# Fitting a minibinder to an SseB family protein

A phenylalanine sits amid a run of hydrophobic residues on a beta strand of the target, an SseB family protein from Bradymonadales (possibly a single domain of it). A 76-residue minibinder is modelled against this strand.

Target sequence: MAAQEIRDHLARAKRAPTTQNLETLWRAVFMLQAWYFLPATDAEGPSHPSVTLVEGQAWLLAFTNVRRVKEFARAAKRVNTKDEMFLLVLDPLQSIERIREAGEHIEGVIFNIGSDETFRTTTEALEGFARHFGLPLS

Starting binder sequence: MRIPIKTPDGQRYRVGAKSPESFAKALEEIFRPNGGKSPEEKKRYIIEFLRKYLENVDDPDERRAAKAVLDYLLSQ

Co-folded model of the target and the binder:
Amino acid sequence: MAAQEIRDHLARAKRAPTTQNLETLWRAVFMLQAWYFLPATDAEGPSHPSVTLVEGQAWLLAFTNVRRVKEFARAAKRVNTKDEMFLLVLDPLQSIERIREAGEHIEGVIFNIGSDETFRTTTEALEGFARHFGLPLS
Amino acid sequence: MRIPIKTPDGQRYRVGAKSPESFAKALEEIFRPNGGKSPEEKKRYIIEFLRKYLENVDDPDERRAAKAVLDYLLSQ
């Protein structure tokens, strides 16, 4: 399954952060049919992905599958008053466009926060990967 | 597009997506324990879920979203 491939690629990149190992990890991430986000509020207005501070820097939260969102939301008690989990689901191109809209307000994106498979990158690096893999960024 | 989803185990989701394809992928993930082991069984489960949802939905935006996802799945 795609989740197991990312786990394996992440483990390799952590052991040896070579350009090839990082490229292999991110190619697998960009090959996902969708990235998952937890909206910042339960409000009915426009959905904005959650952001958290890590060492004083703001990072947008993303997830590689629903299980990762579910695990984080339950651990962080981020369900609404109806015990309902909000999911925002975007393909990689749509996701990067949404991340770019956050602009200078975030450092980048963290995937799978709260798990042993968490990883992150800056918005600039993410855009670089997208261009390298041929995504038509505007 | 957003629709409310309740799985047989009682977990509730509100799924938002910008395309029927992304929506369908989310439903496959949400219903993975319930939809059988093969891709065809999972797809059939989701189609039946959407058909039943459409019979009872009152909100026109939710109806439109669910119909779009159903049409996408049937076209595959």
């Amino acid at each position: 399954m795609a989740a197991q491939e990312i786990r394996d690629h992440l483990a390799r990149a952590k052991r040896a952060p070579t350009t090839q190992n990082l490229e292999t990890l991110w190619r697998a991430v960009f090959m996902l049919q969708a990235w998952y986000f937890l909206p910042a509020t339960d409000a009915e207005g426009p959905s904005h992905p959650s952001v958290t501070l890590v060492e004083g820097q703001a990072w947008l939260l993303a997830f590689t599958n629903v299980r990762r969102v579910k695990e984080f939301a339950r651990a962080a008690k981020r369900v609404n008053t109806k015990d309902e989990m909000f999911l925002l689901v975007l393909d990689p191109l749509q996701s990067i466009e949404r991340i770019r809209e956050a602009g200078e307000h975030i450092e980048g994106v963290i995937f799978n926060i709260g798990s042993d498979e968490t990883f992150r990158t800056t918005t600039e690096a993410l855009e670089g990967f997208a261009r390298h893999f041929g995504l038509p960024l505007s | 597009m957003r629709i409310p989803i309740k799985t047989p185990d009682g977990q509730r989701y509100r799924v938002g997506a910008k395309s029927p394809e992304s929506f369908a992928k989310a439903l496959e993930e949400i219903f993975r324990p319930n939809g059988g082991k093969s891709p065809e069984e999972k797809k059939r489960y989701i189609i039946e879920f959407l058909r039943k949802y459409l019979e009872n939905v009152d909100d026109p935006d939710e109806r439109r979203a669910a119909k779009a996802v159903l049409d996408y799945l049937l076209s595959q």

The phenylalanine is target F86. The binder's second strand pairs with the backbone of target M85, L87 and V89, while its first helix rests on target V66, L87 and V89. All structures and outcomes here come from computation, not from experiment. Each candidate is built on the baseline, the best design so far, and compared with it. Substitutions are always in the binder.

## Candidate 1: Position 11

The first substitution is Q to Y at position 11, where the second-strand glutamine hydrogen-bonds to target R74. The candidate ranks lower, and no reliable bound model emerges. A rigid aromatic ring may be a poor substitute for that flexible polar contact.

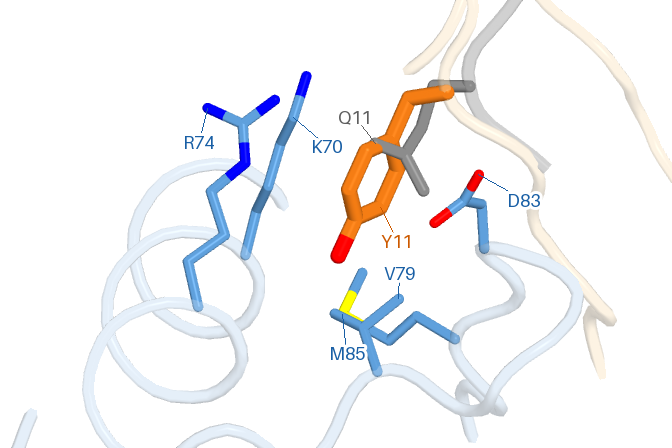
Q to Y at position 11 near target K70, R74 and M85, with the old side chain gray, the new one orange and target residues blue. The close-ups each come from a single predicted structure, whose polar contacts are dashed; the description keeps to bonds found in a majority of the models.

## Candidate 2: Positions 19 and 26

S to A at position 19 accompanies A to G at position 26. Binder S19, in a loop, has no lasting target contact, while A26 in the first helix rests on target V89. Predicted binding is weaker, and the binder's placement becomes uncertain. Glycine can loosen a helix, but this pair cannot separate the two effects.

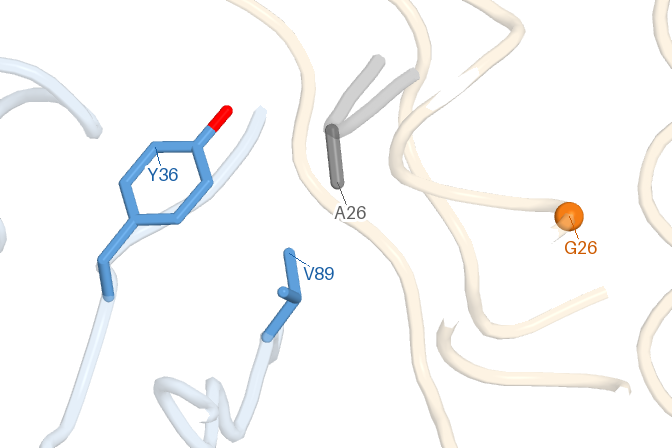
A to G at position 26, overlaid on the earlier pose, with target Y36 and V89.

## Candidate 3: Position 11

Q to E at position 11 puts a negative charge on the side chain that hydrogen-bonds to target R74. This is predicted to strengthen binding, and the candidate becomes the baseline. E11 forms a salt bridge with target K70, so charge complementarity is the likely reason. Elsewhere, binder R2 trades target S47 for F86, and binder E29 reaches target Y36.

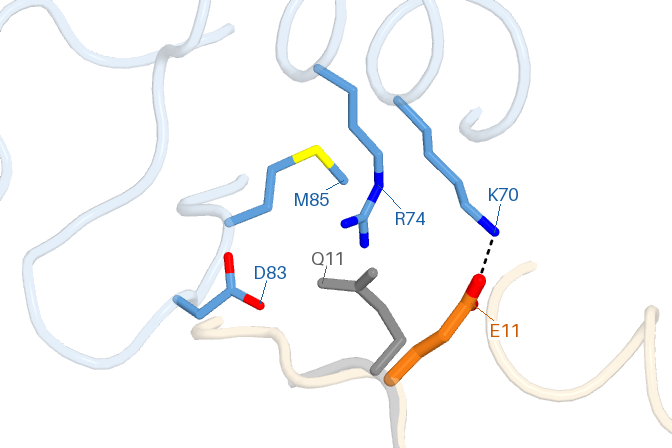
Q to E at position 11, with target K70, R74, D83 and M85.

## Candidate 4: Positions 4 and 15

This candidate combines P to Q at position 4 with V to Y at position 15. Binder P4, in the first strand, makes no consistent target contact, and V15 only grazes target L87 and V89. It ranks far lower, without a dependable pose. Tyrosine might crowd the paired strands, or losing proline might disturb the fold.

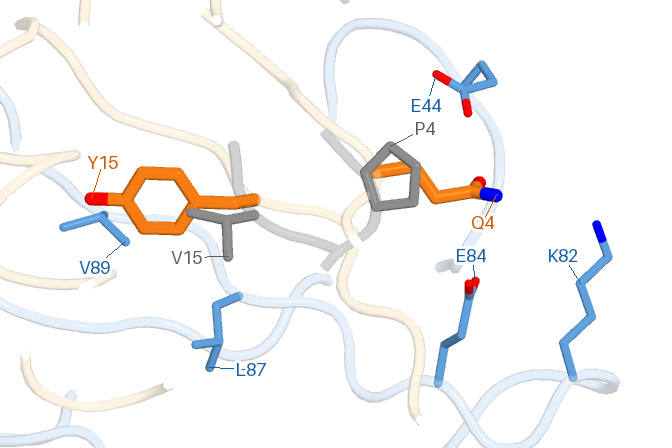
V to Y at position 15 and P to Q at position 4, overlaid on the earlier pose, with target E84, L87 and V89.

## Candidate 5: Position 14

R to E at position 14 reverses a charge on the pairing strand. The arginine lies against target F86 and forms salt bridges with target E44 and E84. Predicted binding is much weaker, and the complex cannot be modelled with confidence. Repulsion from those target glutamates is a plausible cause.

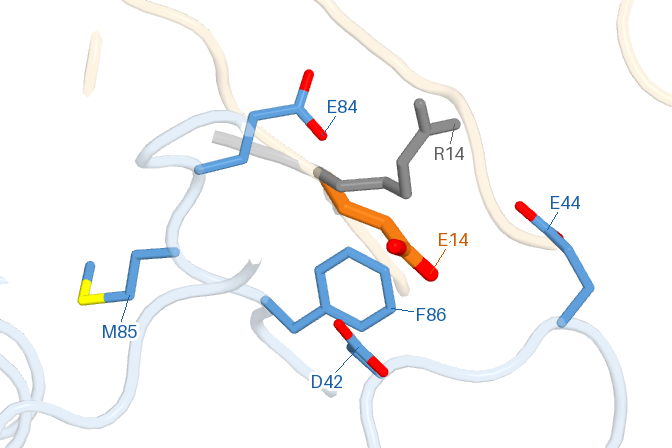
R to E at position 14, overlaid on the earlier pose, with target E44, E84 and F86.

## Candidate 6: Position 11

E to N at position 11 replaces the salt-bridge partner of target K70 with a shorter, neutral residue. The change is expected to hurt greatly and leaves the pose unresolved. Asparagine probably lacks both the charge and the reach for this basic patch.

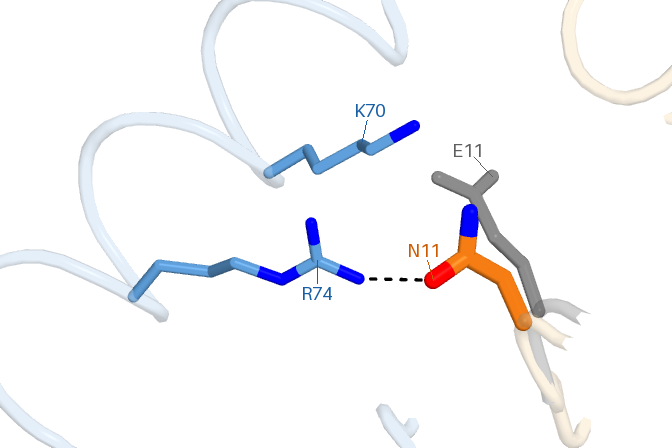
E to N at position 11, with target K70 and R74.

## Candidate 7: Position 16

G to E at position 16 adds a side chain where the binder uses only backbone hydrogen bonds, to target L87 and V89. The candidate ranks far higher and is the new baseline. E16 keeps those bonds, packs against target L88 and hydrogen-bonds to target S47. It appears to fill unused space, and may also steady the strand better than flexible glycine.

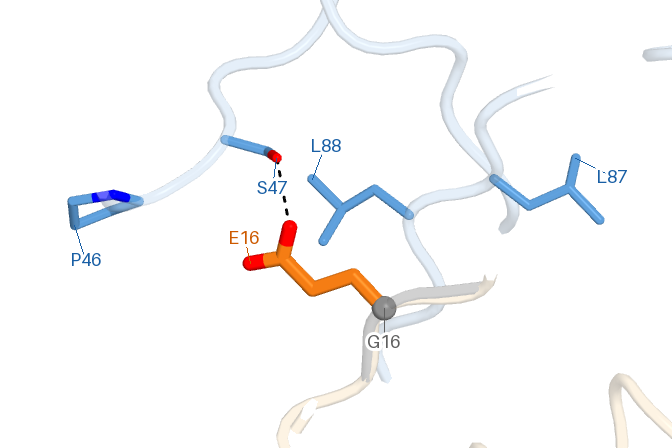
G to E at position 16, with target P46, S47, L87 and L88.

## Candidate 8: Position 26

A to G at position 26, now alone, removes the methyl group resting on target V89. The ranking is essentially unchanged, and the baseline stays. G26 only brushes target Y36 and V89, and binder E29 loses its hydrogen bond to Y36 and its packing on target N65. The methyl seems dispensable here, though the different baseline prevents blaming candidate 2 on position 19.

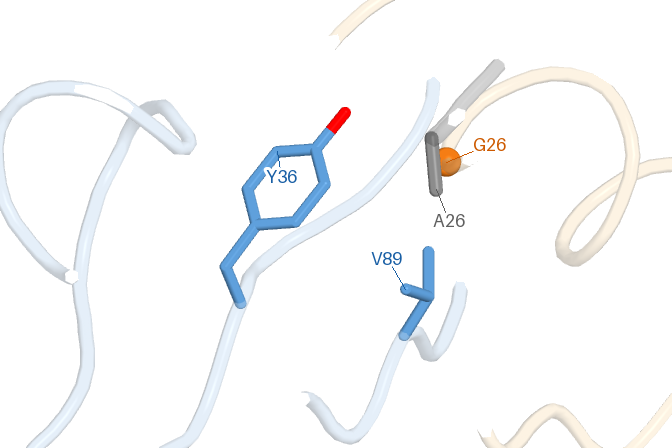
A to G at position 26, with target Y36 and V89.

## Candidate 9: Position 29

E to M at position 29 alters a first-helix residue that packs against target Y36, N65 and V66 and hydrogen-bonds to Y36 and the V66 backbone. This is predicted to weaken binding sharply, and no trustworthy pose remains. Methionine offers similar length but cannot match those hydrogen bonds, which likely help position the helix.

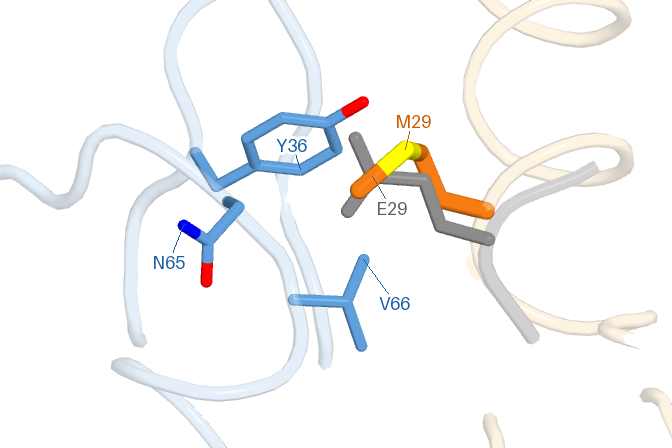
E to M at position 29, with target Y36, N65 and V66.

## Candidate 10: Position 22

S to H at position 22 enlarges a first-helix residue that touches target V89. The candidate ranks much lower. H22 contacts target D91 instead, while binder K25 loses target Q33 and binder A26 loses V89. The ring may lever the helix away from the surface.

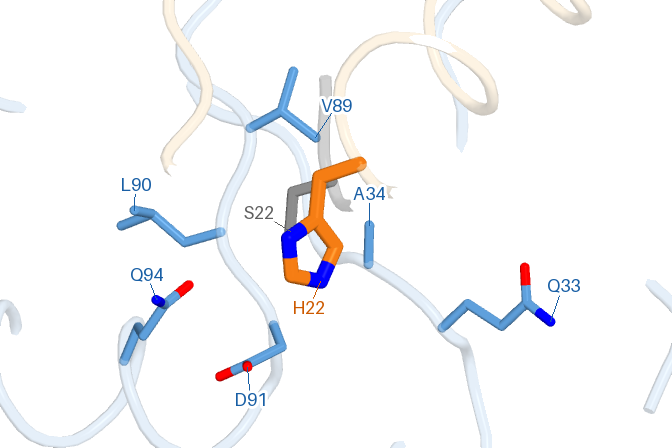
S to H at position 22, with target Q33, V89, L90 and D91.

## Candidate 11: Position 12

R to I at position 12 replaces a second-strand arginine that packs and forms a salt bridge with target E84. Predicted binding is weaker. I12 preserves the packing and the backbone pairing with target M85, which points to the missing salt bridge as the cost.

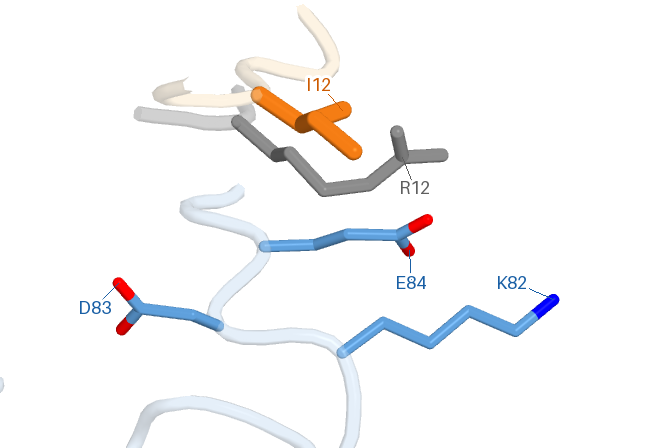
R to I at position 12, with target K82, D83 and E84.

## Candidate 12: Position 17

A to K at position 17 lengthens a small second-strand residue lying against target V89. The substitution is expected to hurt severely, and the binder has no convincing placement. A long, charged side chain probably cannot fit this close hydrophobic contact.

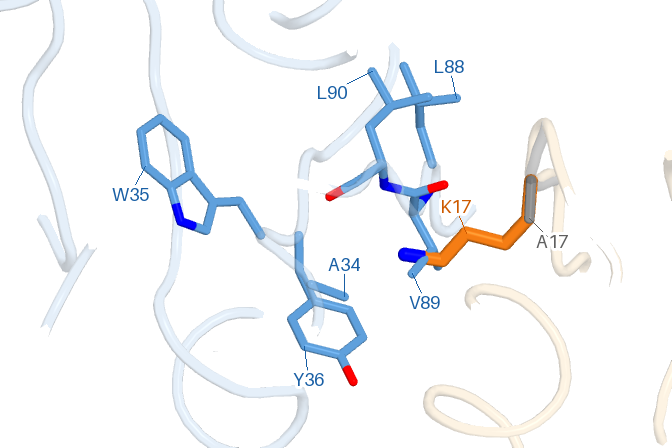
A to K at position 17, overlaid on the earlier pose, with target Y36, L88, V89 and L90.

## Candidate 13: Positions 22 and 44

S to V at position 22 comes with R to Q at position 44. Binder S22 touches target V89, while binder R44, in the second helix, has no regular target contact. The pair ranks higher, and both substitutions enter the baseline. V22 packs against target V89, L90 and D91, while Q44 remains uninvolved at the interface. Compact valine may fit where histidine does not, although neither substitution can be credited alone.

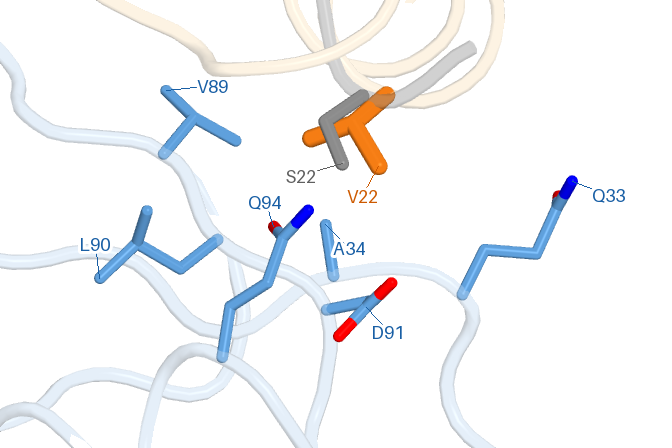
S to V at position 22, with target V89, L90, D91 and Q94.

## Candidate 14: Position 25

K to A at position 25 shortens a first-helix residue that leans on target Q33. Predicted binding is about the same, so the baseline keeps lysine. A25 still touches Q33, suggesting that the long, positive side chain adds little.

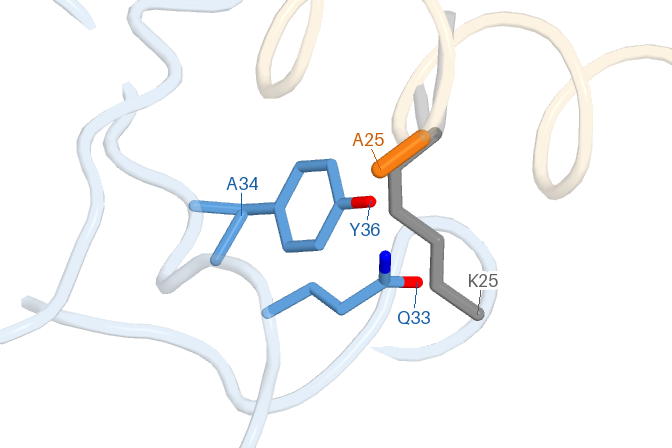
K to A at position 25, with target Q33, A34 and Y36.

## Candidate 15: Position 14

R to L at position 14 removes an arginine that packs on target F86 and bridges to target E84, but also lies near the like-charged target K82. The change is expected to help and is carried forward. L14 packs against E84 and F86 with its backbone pairing intact, and binder R2 gains contacts with F86 and the backbone of target D42. Leucine likely covers the aromatic ring while avoiding repulsion from either basic or acidic neighbours.

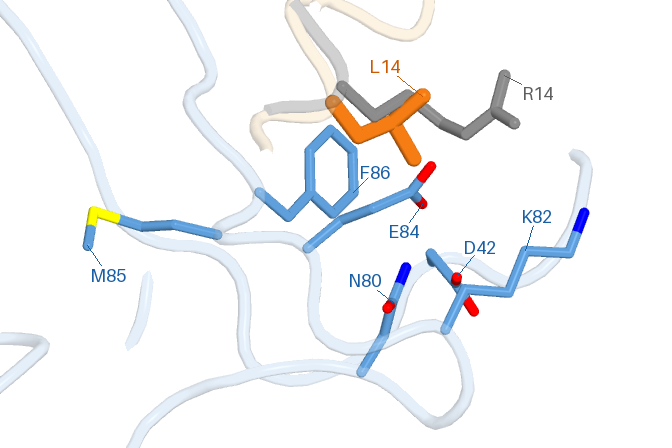
R to L at position 14, with target D42, K82, E84 and F86.

## Candidate 16: Position 25

K to E at position 25 reverses the charge beside target Q33. The candidate ranks lower. E25 still touches Q33, but binder E29 loses contact with target N65 and its hydrogen bond to the target V66 backbone. Since alanine is tolerated, the added negative charge may be at fault, perhaps by repelling E29 one helical turn away.

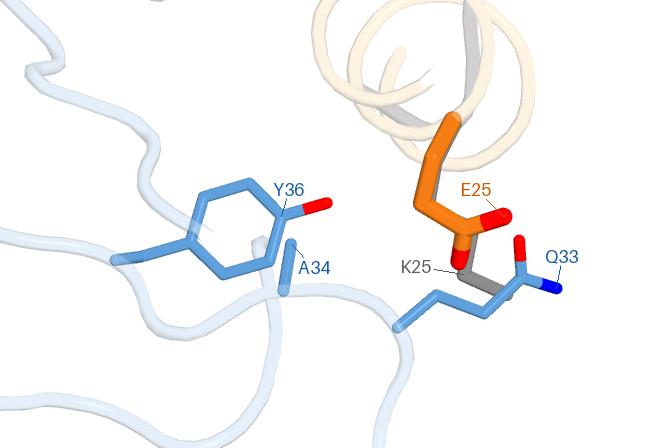
K to E at position 25, with target Q33, A34 and Y36.

## Candidate 17: Position 14

L to V at position 14 shortens the side chain lying on target E84 and F86. This is predicted to weaken binding. V14 keeps both contacts, but binder E16 loses F86, and binder R2 and R12 lose hydrogen bonds to the target backbone. Leucine's extra reach may support the surrounding packing.

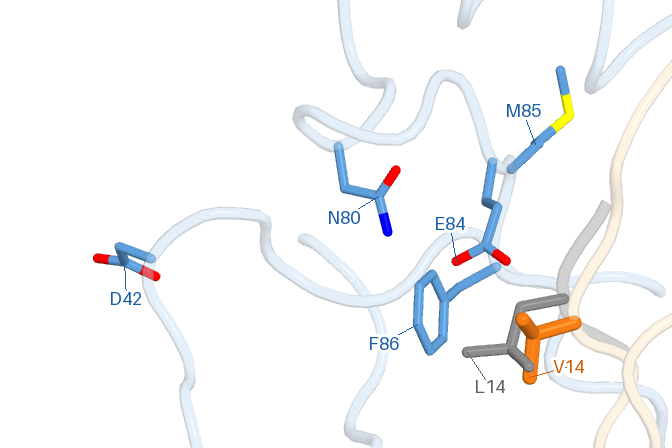
L to V at position 14, with target D42, E84 and F86.

## Candidate 18: Position 12

R to F at position 12 exchanges an arginine that forms a salt bridge with target E84 and hydrogen-bonds to the target K82 backbone. Predicted binding is weaker. F12 still packs against E84 and pairs with target M85, but makes neither side-chain polar interaction. As with isoleucine, packing alone seems insufficient.

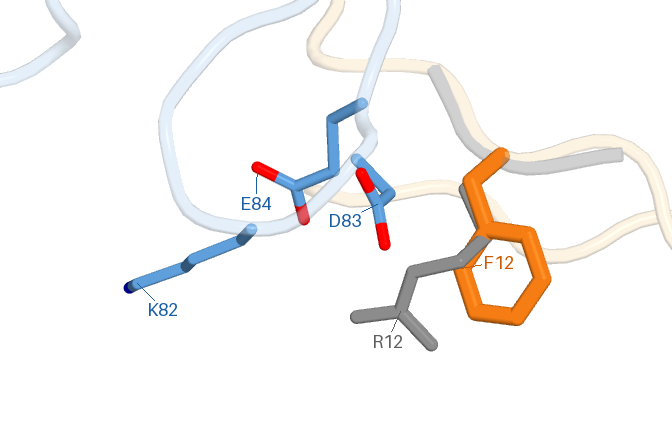
R to F at position 12, with target K82, D83 and E84.

## What the target wants

Candidate 15 is the best design overall. It ranks far higher than the start and has a confidently predicted interface. It carries Q to E at position 11, R to L at 14, G to E at 16, S to V at 22 and R to Q at 44.

Final binder sequence: MRIPIKTPDGERYLVEAKSPEVFAKALEEIFRPNGGKSPEEKKQYIIEFLRKYLENVDDPDERRAAKAVLDYLLSQ

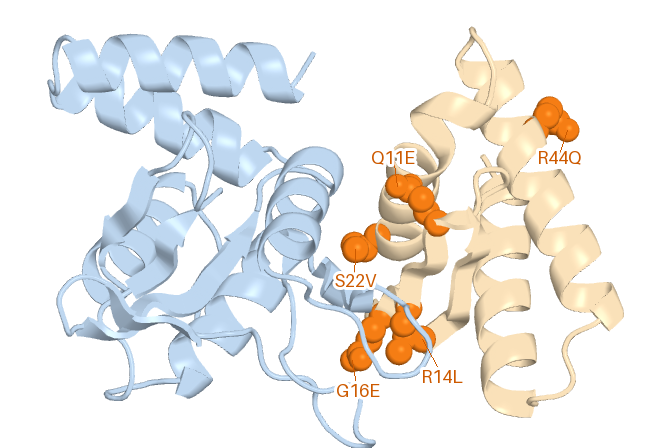
The final complex, with the target pale blue, the binder pale orange and side chains that differ from the start as orange spheres.

The predictions favor a binder strand paired with target M85, L87 and V89, with side chains matched to their local surroundings. Binder position 11 prefers glutamate facing target K70 and R74, and position 12 prefers arginine beside target E84. Leucine at 14 covers target F86, while glutamate at 16 reaches target S47 and L88. Around target V89, the models favor compact residues: alanine at binder position 17 and probably valine at 22. Glutamate at 29 appears to hold the helix against target Y36 and V66, whereas positions 25 and 26 each tolerate a smaller residue.

The same predictions argue against tyrosine or asparagine at binder position 11, hydrophobic replacements at 12 or 29, negative charge at 14 or 25, shortening leucine at 14, and bulky side chains at 17 or 22.